Mutations in a nanobody directed at a YPEB domain protein

The target is a peptidase propeptide and YPEB domain-containing protein from Gammaproteobacteria.

Target sequence: MIRKALTIFTLLFLFQAPNALAHGGGHGPIDEGQARALAADVTHQFADSDPGLGFGTLAASWKEIDPEAVKMHVKGAGYYIVSLENKTEGKTLYILMSATGSVFDANFTGEFPKVK

Starting nanobody, numbered sequentially along the chain: QVQLVESGGGSVQAGGSLRLSCAASGSISSIKTMGWFRQAPGKEREGVAALNTGDGSTYYADSVKGRFTVSLDNAKNTVYLQMNSLKPEDTALYYCAATGINLESPKFRSLYKYWGQGTQVTVSA

In silico complex, binder last:
């Protein structure tokens, strides 16, 4: 009963090269803090140039939204809607994203046809 | 720092096909979405297709759904746009673009940091 079974675990680790486009697998869920941070970053970039969503380039004041004005507006099944209130412009921007942090749409109404 | 080089543009008759290539180099492990955009004369640059590099999911503008396919060759770090059933209205300068943001839409032109120089596609009637 003493036979060393040398089980060669040939784990073919499909190591993605450190510098490659494909990373393997998807992304995990993000928490509310991460969702709000992503929305703020996206909104900042919408104020740098026209996102092509039909409302043009946002005013520069959108780069300076108070972090406390960035709120989880909706927690849906597999998605978030984050709102950013800009008191300077008197407007609220809504960012639709997946619960894994993929940005899907944005508007000023908070109503998105795909999640109705 | 990311460099994108498009190729494969050209002239084709309506109903024909072309495959565009976009070779990516530099700090490409930071890229989370690759996109194809196009700009016809007198029009704004518009999103055509997007590919998420994490899970391989793809997204298309309504005008090209069913005709265009975006894909990734990871061994070559190259994204392709297969364009079938081409129409004269597909005539445009086509750009490859890349971003460090996960996107689930071909839109969001302003979220793309890196751009190629473009490759011309001309579709004659």

All structures and binding changes here are computed rather than measured, each outcome reflecting how a prediction rates the variant's interface.

Trial 1 puts serine in place of Arg109 in the nanobody's CDR3 loop. The arginine forms a salt bridge with the target's Asp50, and its backbone hydrogen-bonds to that of target Pro51. Predicted affinity decreases sharply, and the starting design is kept. The variant cannot be placed on the target with confidence. Serine is short and neutral, so loss of the charge pair is a likely cause.

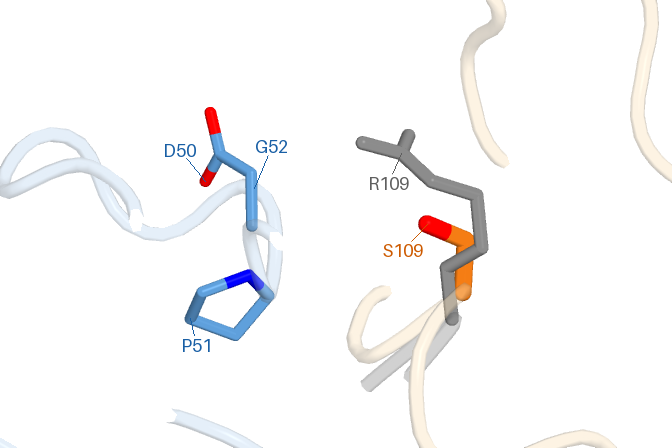
Serine in place of Arg109 beside target Asp50, Pro51 and Gly52, with the old side chain gray, the new one orange and the target's residues blue. Only one of the repeated predictions is pictured each time, with dashes for its possible hydrogen bonds; the text follows the consensus of the predictions, so the two can differ.

Trial 2 combines glutamate in place of Gly26 in CDR1 with arginine in place of Asn102 in CDR3. The glycine's backbone hydrogen-bonds to target Asn19, while the asparagine rests against target Ser102 and pairs its backbone with that of target Val103. The variant underperforms in silico and is set aside. Its binding geometry is uncertain. Both mutations bring larger, charged side chains to places where the backbone approaches the target, and either could be responsible.

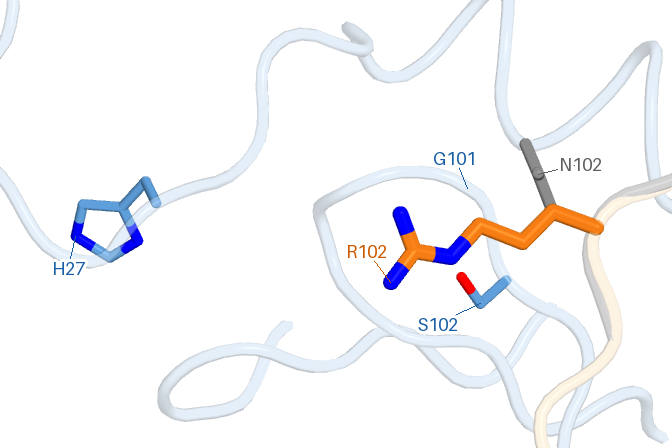
Arginine in place of the nanobody's Asn102, with target His27, Gly101 and Ser102.

Trial 3 introduces tryptophan in place of Asp55 in CDR2 and leucine in place of Phe108 in CDR3. The aspartate has no consistent partner, whereas the phenylalanine lies against the target's Phe46, Leu53, Val103, Phe104 and Asp105. Computed binding goes up, and both mutations pass into the best design so far. The tryptophan now reaches target His27. The leucine keeps the contacts with target Phe46, Leu53 and Val103, and a backbone hydrogen bond to Pro51, but no longer meets Phe104 or Asp105. The gain could come from the added aromatic surface, an easier fit in the hydrophobic patch, or both.

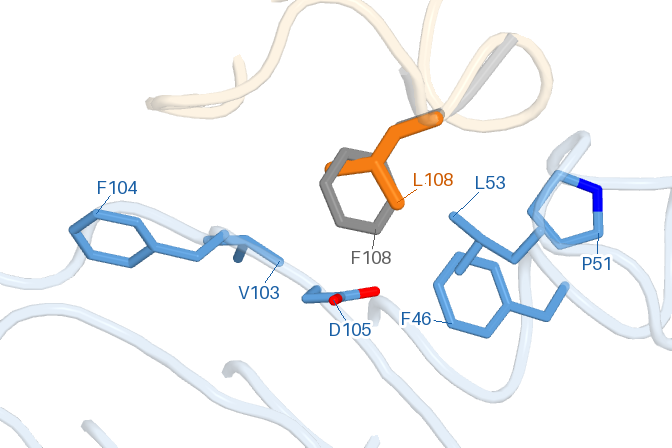
Leucine in place of Phe108 among target Phe46, Pro51, Leu53, Val103, Phe104 and Asp105.

Trial 4 tests asparagine in place of Ser29 in CDR1 with aspartate in place of Ser105 in CDR3. The first serine touches target Asn19 and bonds to it through the backbone, and the second lies against target Phe104. The pair comes out behind in the prediction. The asparagine adds a backbone hydrogen bond to target His23, but the aspartate holds no lasting contact. Elsewhere, the nanobody's Glu104 loses its backbone bond to target Val103, and its Met34 and Lys107 part from target Leu21 and Leu53, respectively. A carboxylate beside an aromatic ring may unsettle CDR3, though its effect is not isolated.

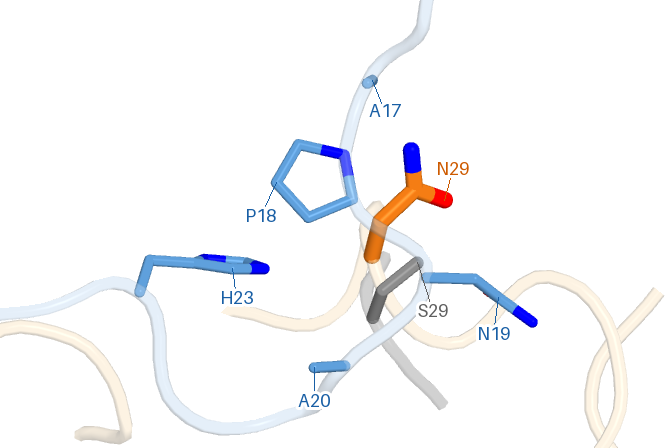
Asparagine in place of Ser29, near target Pro18, Asn19, Ala20 and His23.

Trial 5 has aspartate in place of Thr53 in CDR2 and proline in place of Leu103 in CDR3. The threonine sits against target Leu21 and hydrogen-bonds to its backbone, while the leucine only grazes target Val103. Computed binding goes down steeply, and no reliable complex emerges. Aspartate would bring a charge next to a nonpolar side chain, and proline could distort the stretch of CDR3 that pairs with the target's strand. Either might be enough.

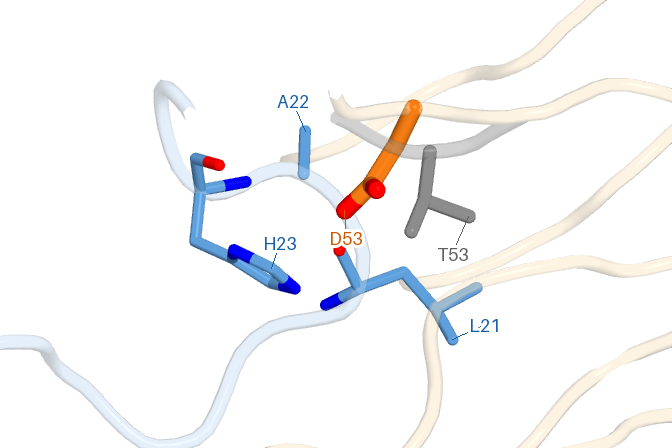
Aspartate in place of Thr53, overlaid on the earlier design's pose, with target Leu21, Ala22 and His23.

Trial 6 makes a single mutation in CDR3, aspartate in place of Glu104. The glutamate hydrogen-bonds to target Ser102, lies against that residue and Phe104, and shares a backbone bond with target Val103. The variant is expected to be a weaker binder. Aspartate preserves the packing and the backbone bond, but not the hydrogen bond to the serine. Since the charge is the same, the reach given by glutamate's extra methylene group appears to matter.

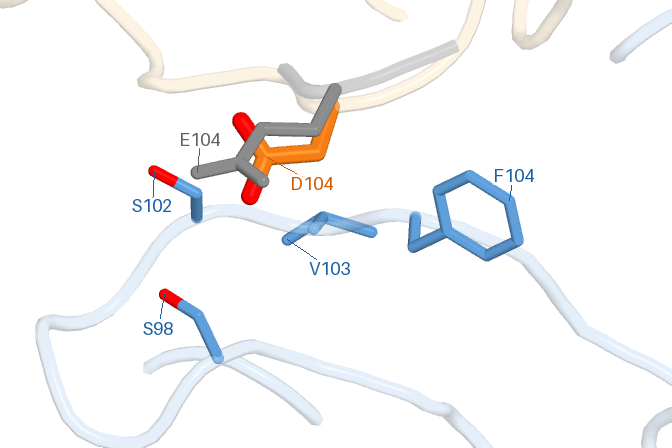
Aspartate in place of the nanobody's Glu104, with target Ser98, Ser102, Val103 and Phe104.

Trial 7 sets threonine in place of Ile28 in CDR1. The isoleucine lies along Asn19, Ala20 and Leu21 in a target loop, with a backbone hydrogen bond to the first. Predicted affinity decreases. The nanobody shifts, the threonine finds no stable partner, and its neighbors Ala24, Gly26 and Ser29 lose contacts with the same target loop. Threonine is branched like isoleucine but smaller and polar, which suggests that hydrophobic bulk here holds CDR1 in position.

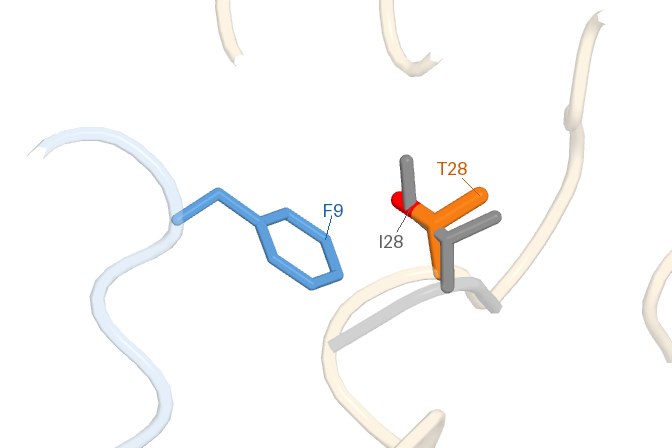
Threonine in place of Ile28 near target Phe9, with the old binder overlaid on the new pose.

Trial 8 pairs serine in place of Asn102 with phenylalanine in place of Ser110, both in CDR3. The asparagine meets the target's strand at Ser102 and Val103, and the original serine nestles against target Ser49 and Pro51. The variant comes out far behind in the prediction, with no dependable placement. The ring may be too large for the space beside the target's loop, but shortening the asparagine could also contribute.

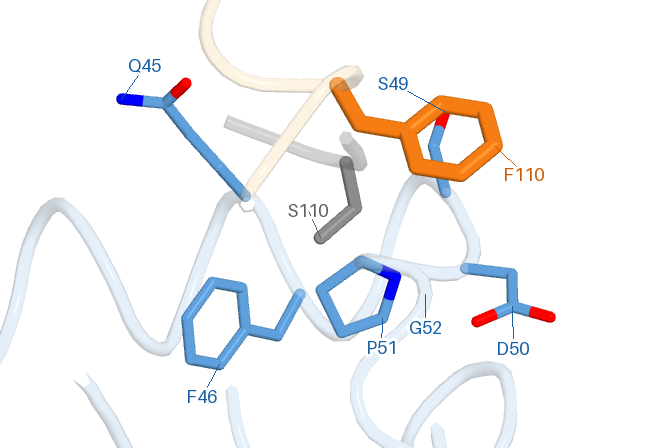
Phenylalanine in place of Ser110, with target Gln45, Phe46 and Ser49 through Gly52.

Trial 9 puts isoleucine in place of Leu103, the CDR3 residue that just brushes target Val103. Predicted affinity increases greatly, and this becomes the best design so far. The isoleucine itself still makes only glancing contact. Elsewhere, the nanobody's Trp55 gains contact with target Gly26 and its Leu111 with target Val103, while its Ser29 stops packing against target Asn19. These small changes do not readily explain so large a gain. Isoleucine branches next to the backbone and favors extended conformations, so it may steady CDR3 alongside the target's strand.

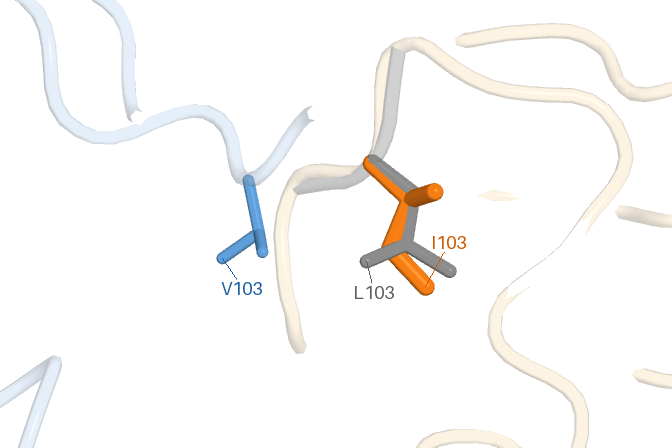
Isoleucine in place of the nanobody's Leu103, beside target Val103.

Trial 10 introduces isoleucine in place of both Lys107 and Leu108 in CDR3. The lysine leans on target Leu53, and the leucine meets target Phe46, Leu53 and Val103. This design underperforms by a wide margin in silico, and its contacts cannot be assigned with confidence. Both new side chains are hydrophobic, so that property alone seems insufficient here. Their branching may not suit this part of the loop.

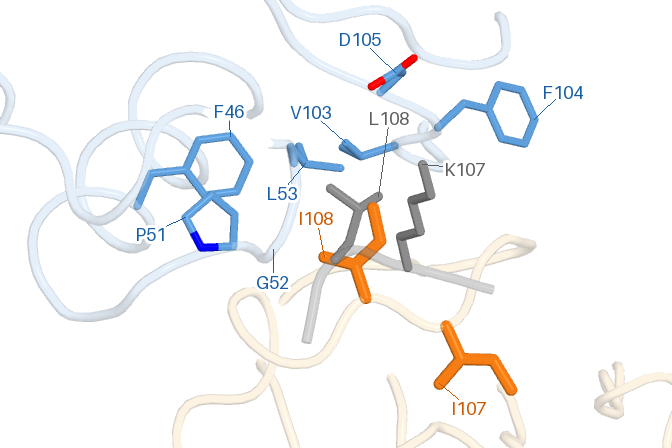
Isoleucines in place of Lys107 and Leu108, with target residues including Phe46, Pro51, Leu53 and Val103.

Trial 11 tests alanine in place of Ser110, which sits against target Ser49 and Pro51. Computed binding goes down. Alanine keeps both contacts and adds target Phe46, while the nanobody's neighboring Arg109 loses its packing against target Pro51. The contacts give no clear explanation, although a small polar residue may position the loop better than a nonpolar one.

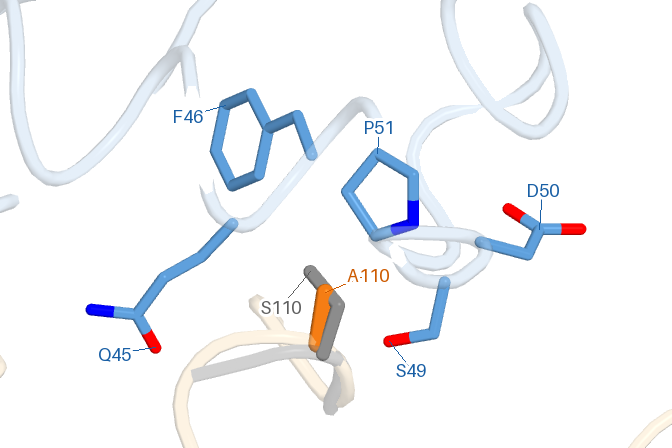
Alanine in place of Ser110, with target Gln45, Phe46, Ser49, Asp50 and Pro51.

Trial 12 combines threonine in place of Glu104 with tyrosine in place of Leu108. The glutamate hydrogen-bonds to target Ser102, and the leucine occupies the patch formed by target Phe46, Leu53 and Val103. A much weaker binder is expected, and the prediction settles on no trustworthy arrangement. Threonine probably lacks the glutamate's reach, as aspartate does, while tyrosine brings bulk and a hydroxyl to a nonpolar site. Their effects cannot be separated.

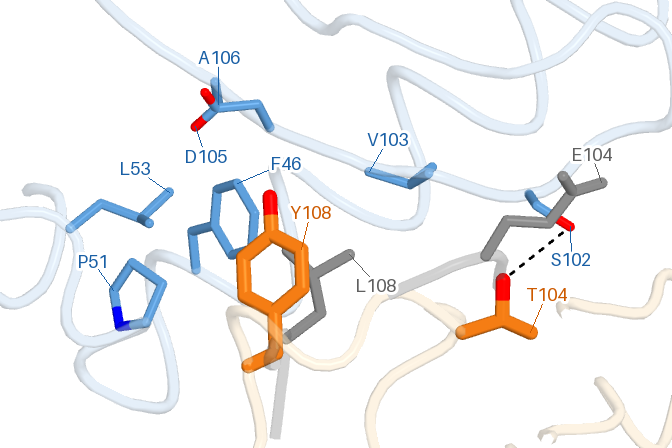
Tyrosine in place of Leu108 and threonine in place of Glu104, with target residues including Phe46, Leu53, Ser102 and Val103.

Trial 13 has proline in place of the nanobody's Gly26, whose backbone hydrogen-bonds to target Asn19. The variant comes out behind in the prediction. The nanobody moves, leaving the proline without a regular contact, and its Ala24 and Ile28 lose their holds on target Leu21 and Asn19, respectively. Proline restricts the backbone and has no amide hydrogen to donate. CDR1 may need glycine's freedom here, which would also fit the result with glutamate in trial 2.

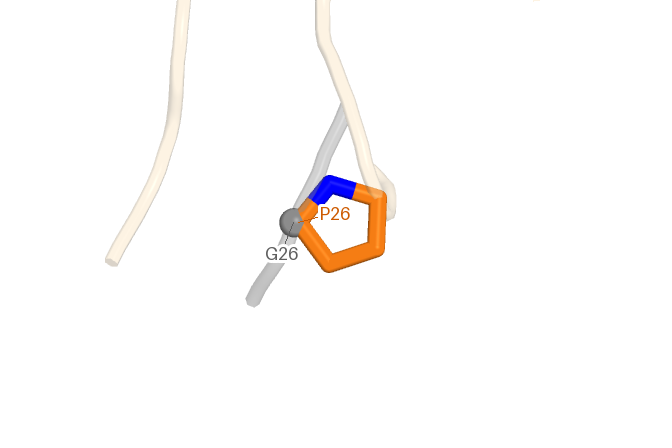
Proline in place of Gly26, with the old binder overlaid on the new pose and no target residue near enough to draw.

Trial 14 brings arginine in place of Ser27 in CDR1 and histidine in place of Arg109 in CDR3. The serine scarcely meets target Asn19, whereas Arg109 engages target Asp50 and Pro51 through packing, hydrogen bonds and the salt bridge. Predicted affinity decreases. The new arginine remains peripheral, and the histidine retains only a hydrogen bond to the backbone of target Asp50. The nanobody's Leu111 also loses target Val103. Histidine is shorter and mostly neutral, so the missing salt bridge is a plausible cause, in line with trial 1.

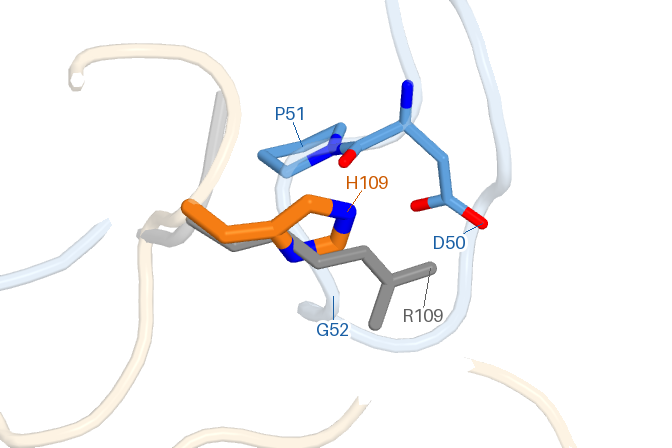
Histidine in place of Arg109, with target Asp50, Pro51 and Gly52.

Trial 15 puts phenylalanine in place of Leu108, returning the starting residue to the site against target Phe46, Leu53 and Val103. Computed binding goes down sharply. The ring keeps those contacts and again reaches target Phe104 and Asp105. However, the nanobody's Ser29 loses backbone bonds to target Asn19 and His23, and its Trp55 parts from target Gly26. This single mutation shows that the prediction prefers leucine in this design, even though phenylalanine touches more of the target. The larger ring may keep the other loops from seating fully.

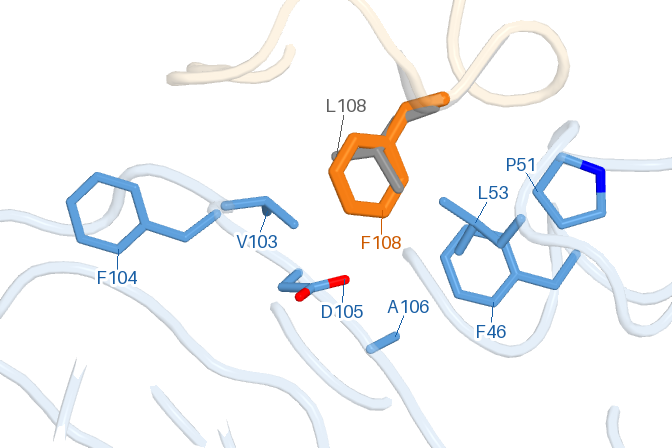
Phenylalanine in place of Leu108, with target Phe46, Pro51, Leu53 and Val103 through Ala106.

Trial 16 tests glycine in place of Leu108 with threonine in place of Ser110. The leucine covers the target's hydrophobic patch, and the serine adjoins target Ser49 and Pro51. The variant underperforms heavily in silico and has no well-defined position on the target. Glycine would leave the patch uncovered and loosen the loop, while threonine's extra methyl group might crowd its neighbors.

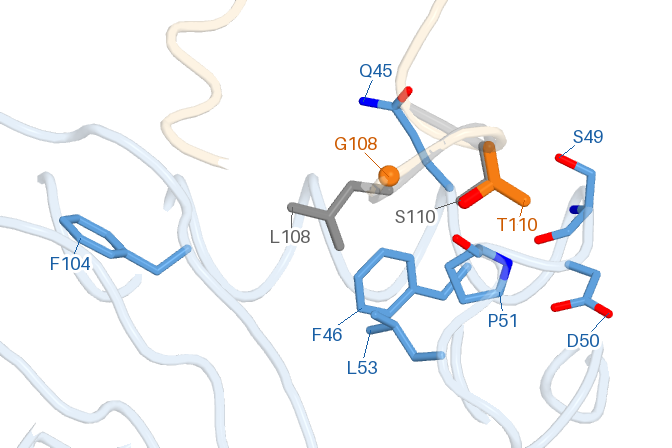
Glycine in place of Leu108 and threonine in place of Ser110, overlaid on the earlier design's pose, with target residues including Phe46, Ser49, Pro51 and Leu53.

Trial 17 pairs glycine in place of Ser27 with leucine in place of Ile103. The old residues make only faint contact, with target Asn19 and Val103, respectively. The design comes out far behind in the prediction. The leucine still skims the valine and the glycine has no persistent partner, but the nanobody shifts, and its Ala24, Gly26 and Ile28 lose contacts with target Leu21 or Asn19. Undoing the mutation of trial 9 probably contributes, and a more flexible CDR1 may add to the loss.

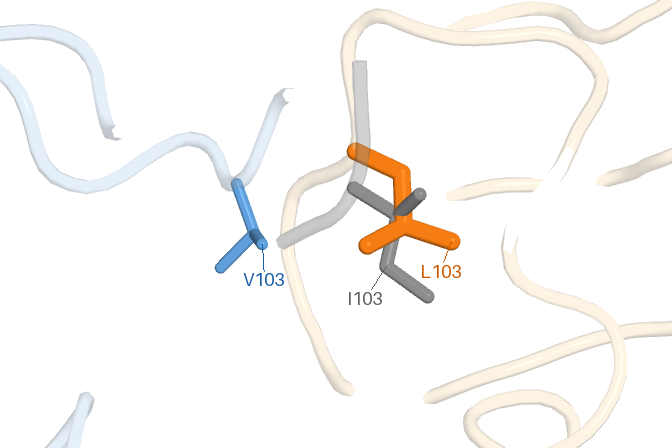
Leucine in place of the nanobody's Ile103, beside target Val103.

The best design overall is that of trial 9, with tryptophan in place of Asp55, isoleucine in place of Leu103 and leucine in place of Phe108. It is expected to be a much stronger binder than the starting nanobody, and its interface is predicted with confidence.

Final sequence: QVQLVESGGGSVQAGGSLRLSCAASGSISSIKTMGWFRQAPGKEREGVAALNTGWGSTYYADSVKGRFTVSLDNAKNTVYLQMNSLKPEDTALYYCAATGINIESPKLRSLYKYWGQGTQVTVSA

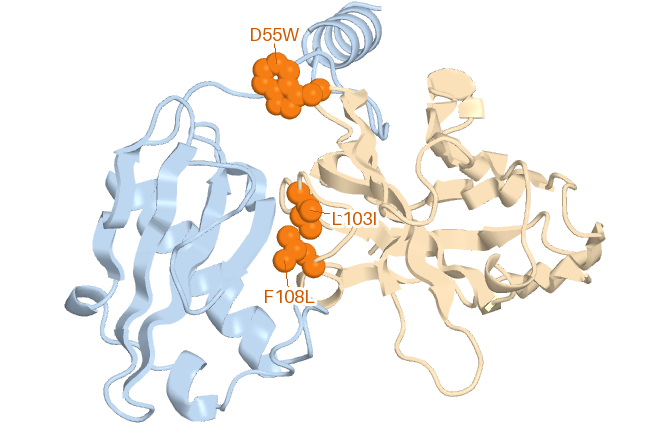
The whole final complex, with the target pale blue, the nanobody pale orange and the side chains that differ from the start as orange spheres.

The predictions favor a binder that holds two regions of this target at once. At the target loop around Asn19 and Leu21, they favor a flexible glycine at nanobody position 26 and a hydrophobic isoleucine at 28. The nanobody's Thr53 and Trp55 also meet this loop, although neither is tested alone.

Across the target's strand and the adjoining hydrophobic patch, CDR3 carries the interface. The predictions favor isoleucine at nanobody position 103, probably for loop shape, and at 104 a glutamate long enough to reach target Ser102. They favor leucine at 108 against target Phe46, Leu53 and Val103, a long, positive arginine at 109 opposite target Asp50, and a small, polar serine at 110. They weigh against proline at 26, a smaller polar residue at 28, a shorter side chain at 104, an aromatic ring at 108 and loss of the charge at 109. Above all, they disfavor extra contact at one position when it costs contacts across the rest of the interface.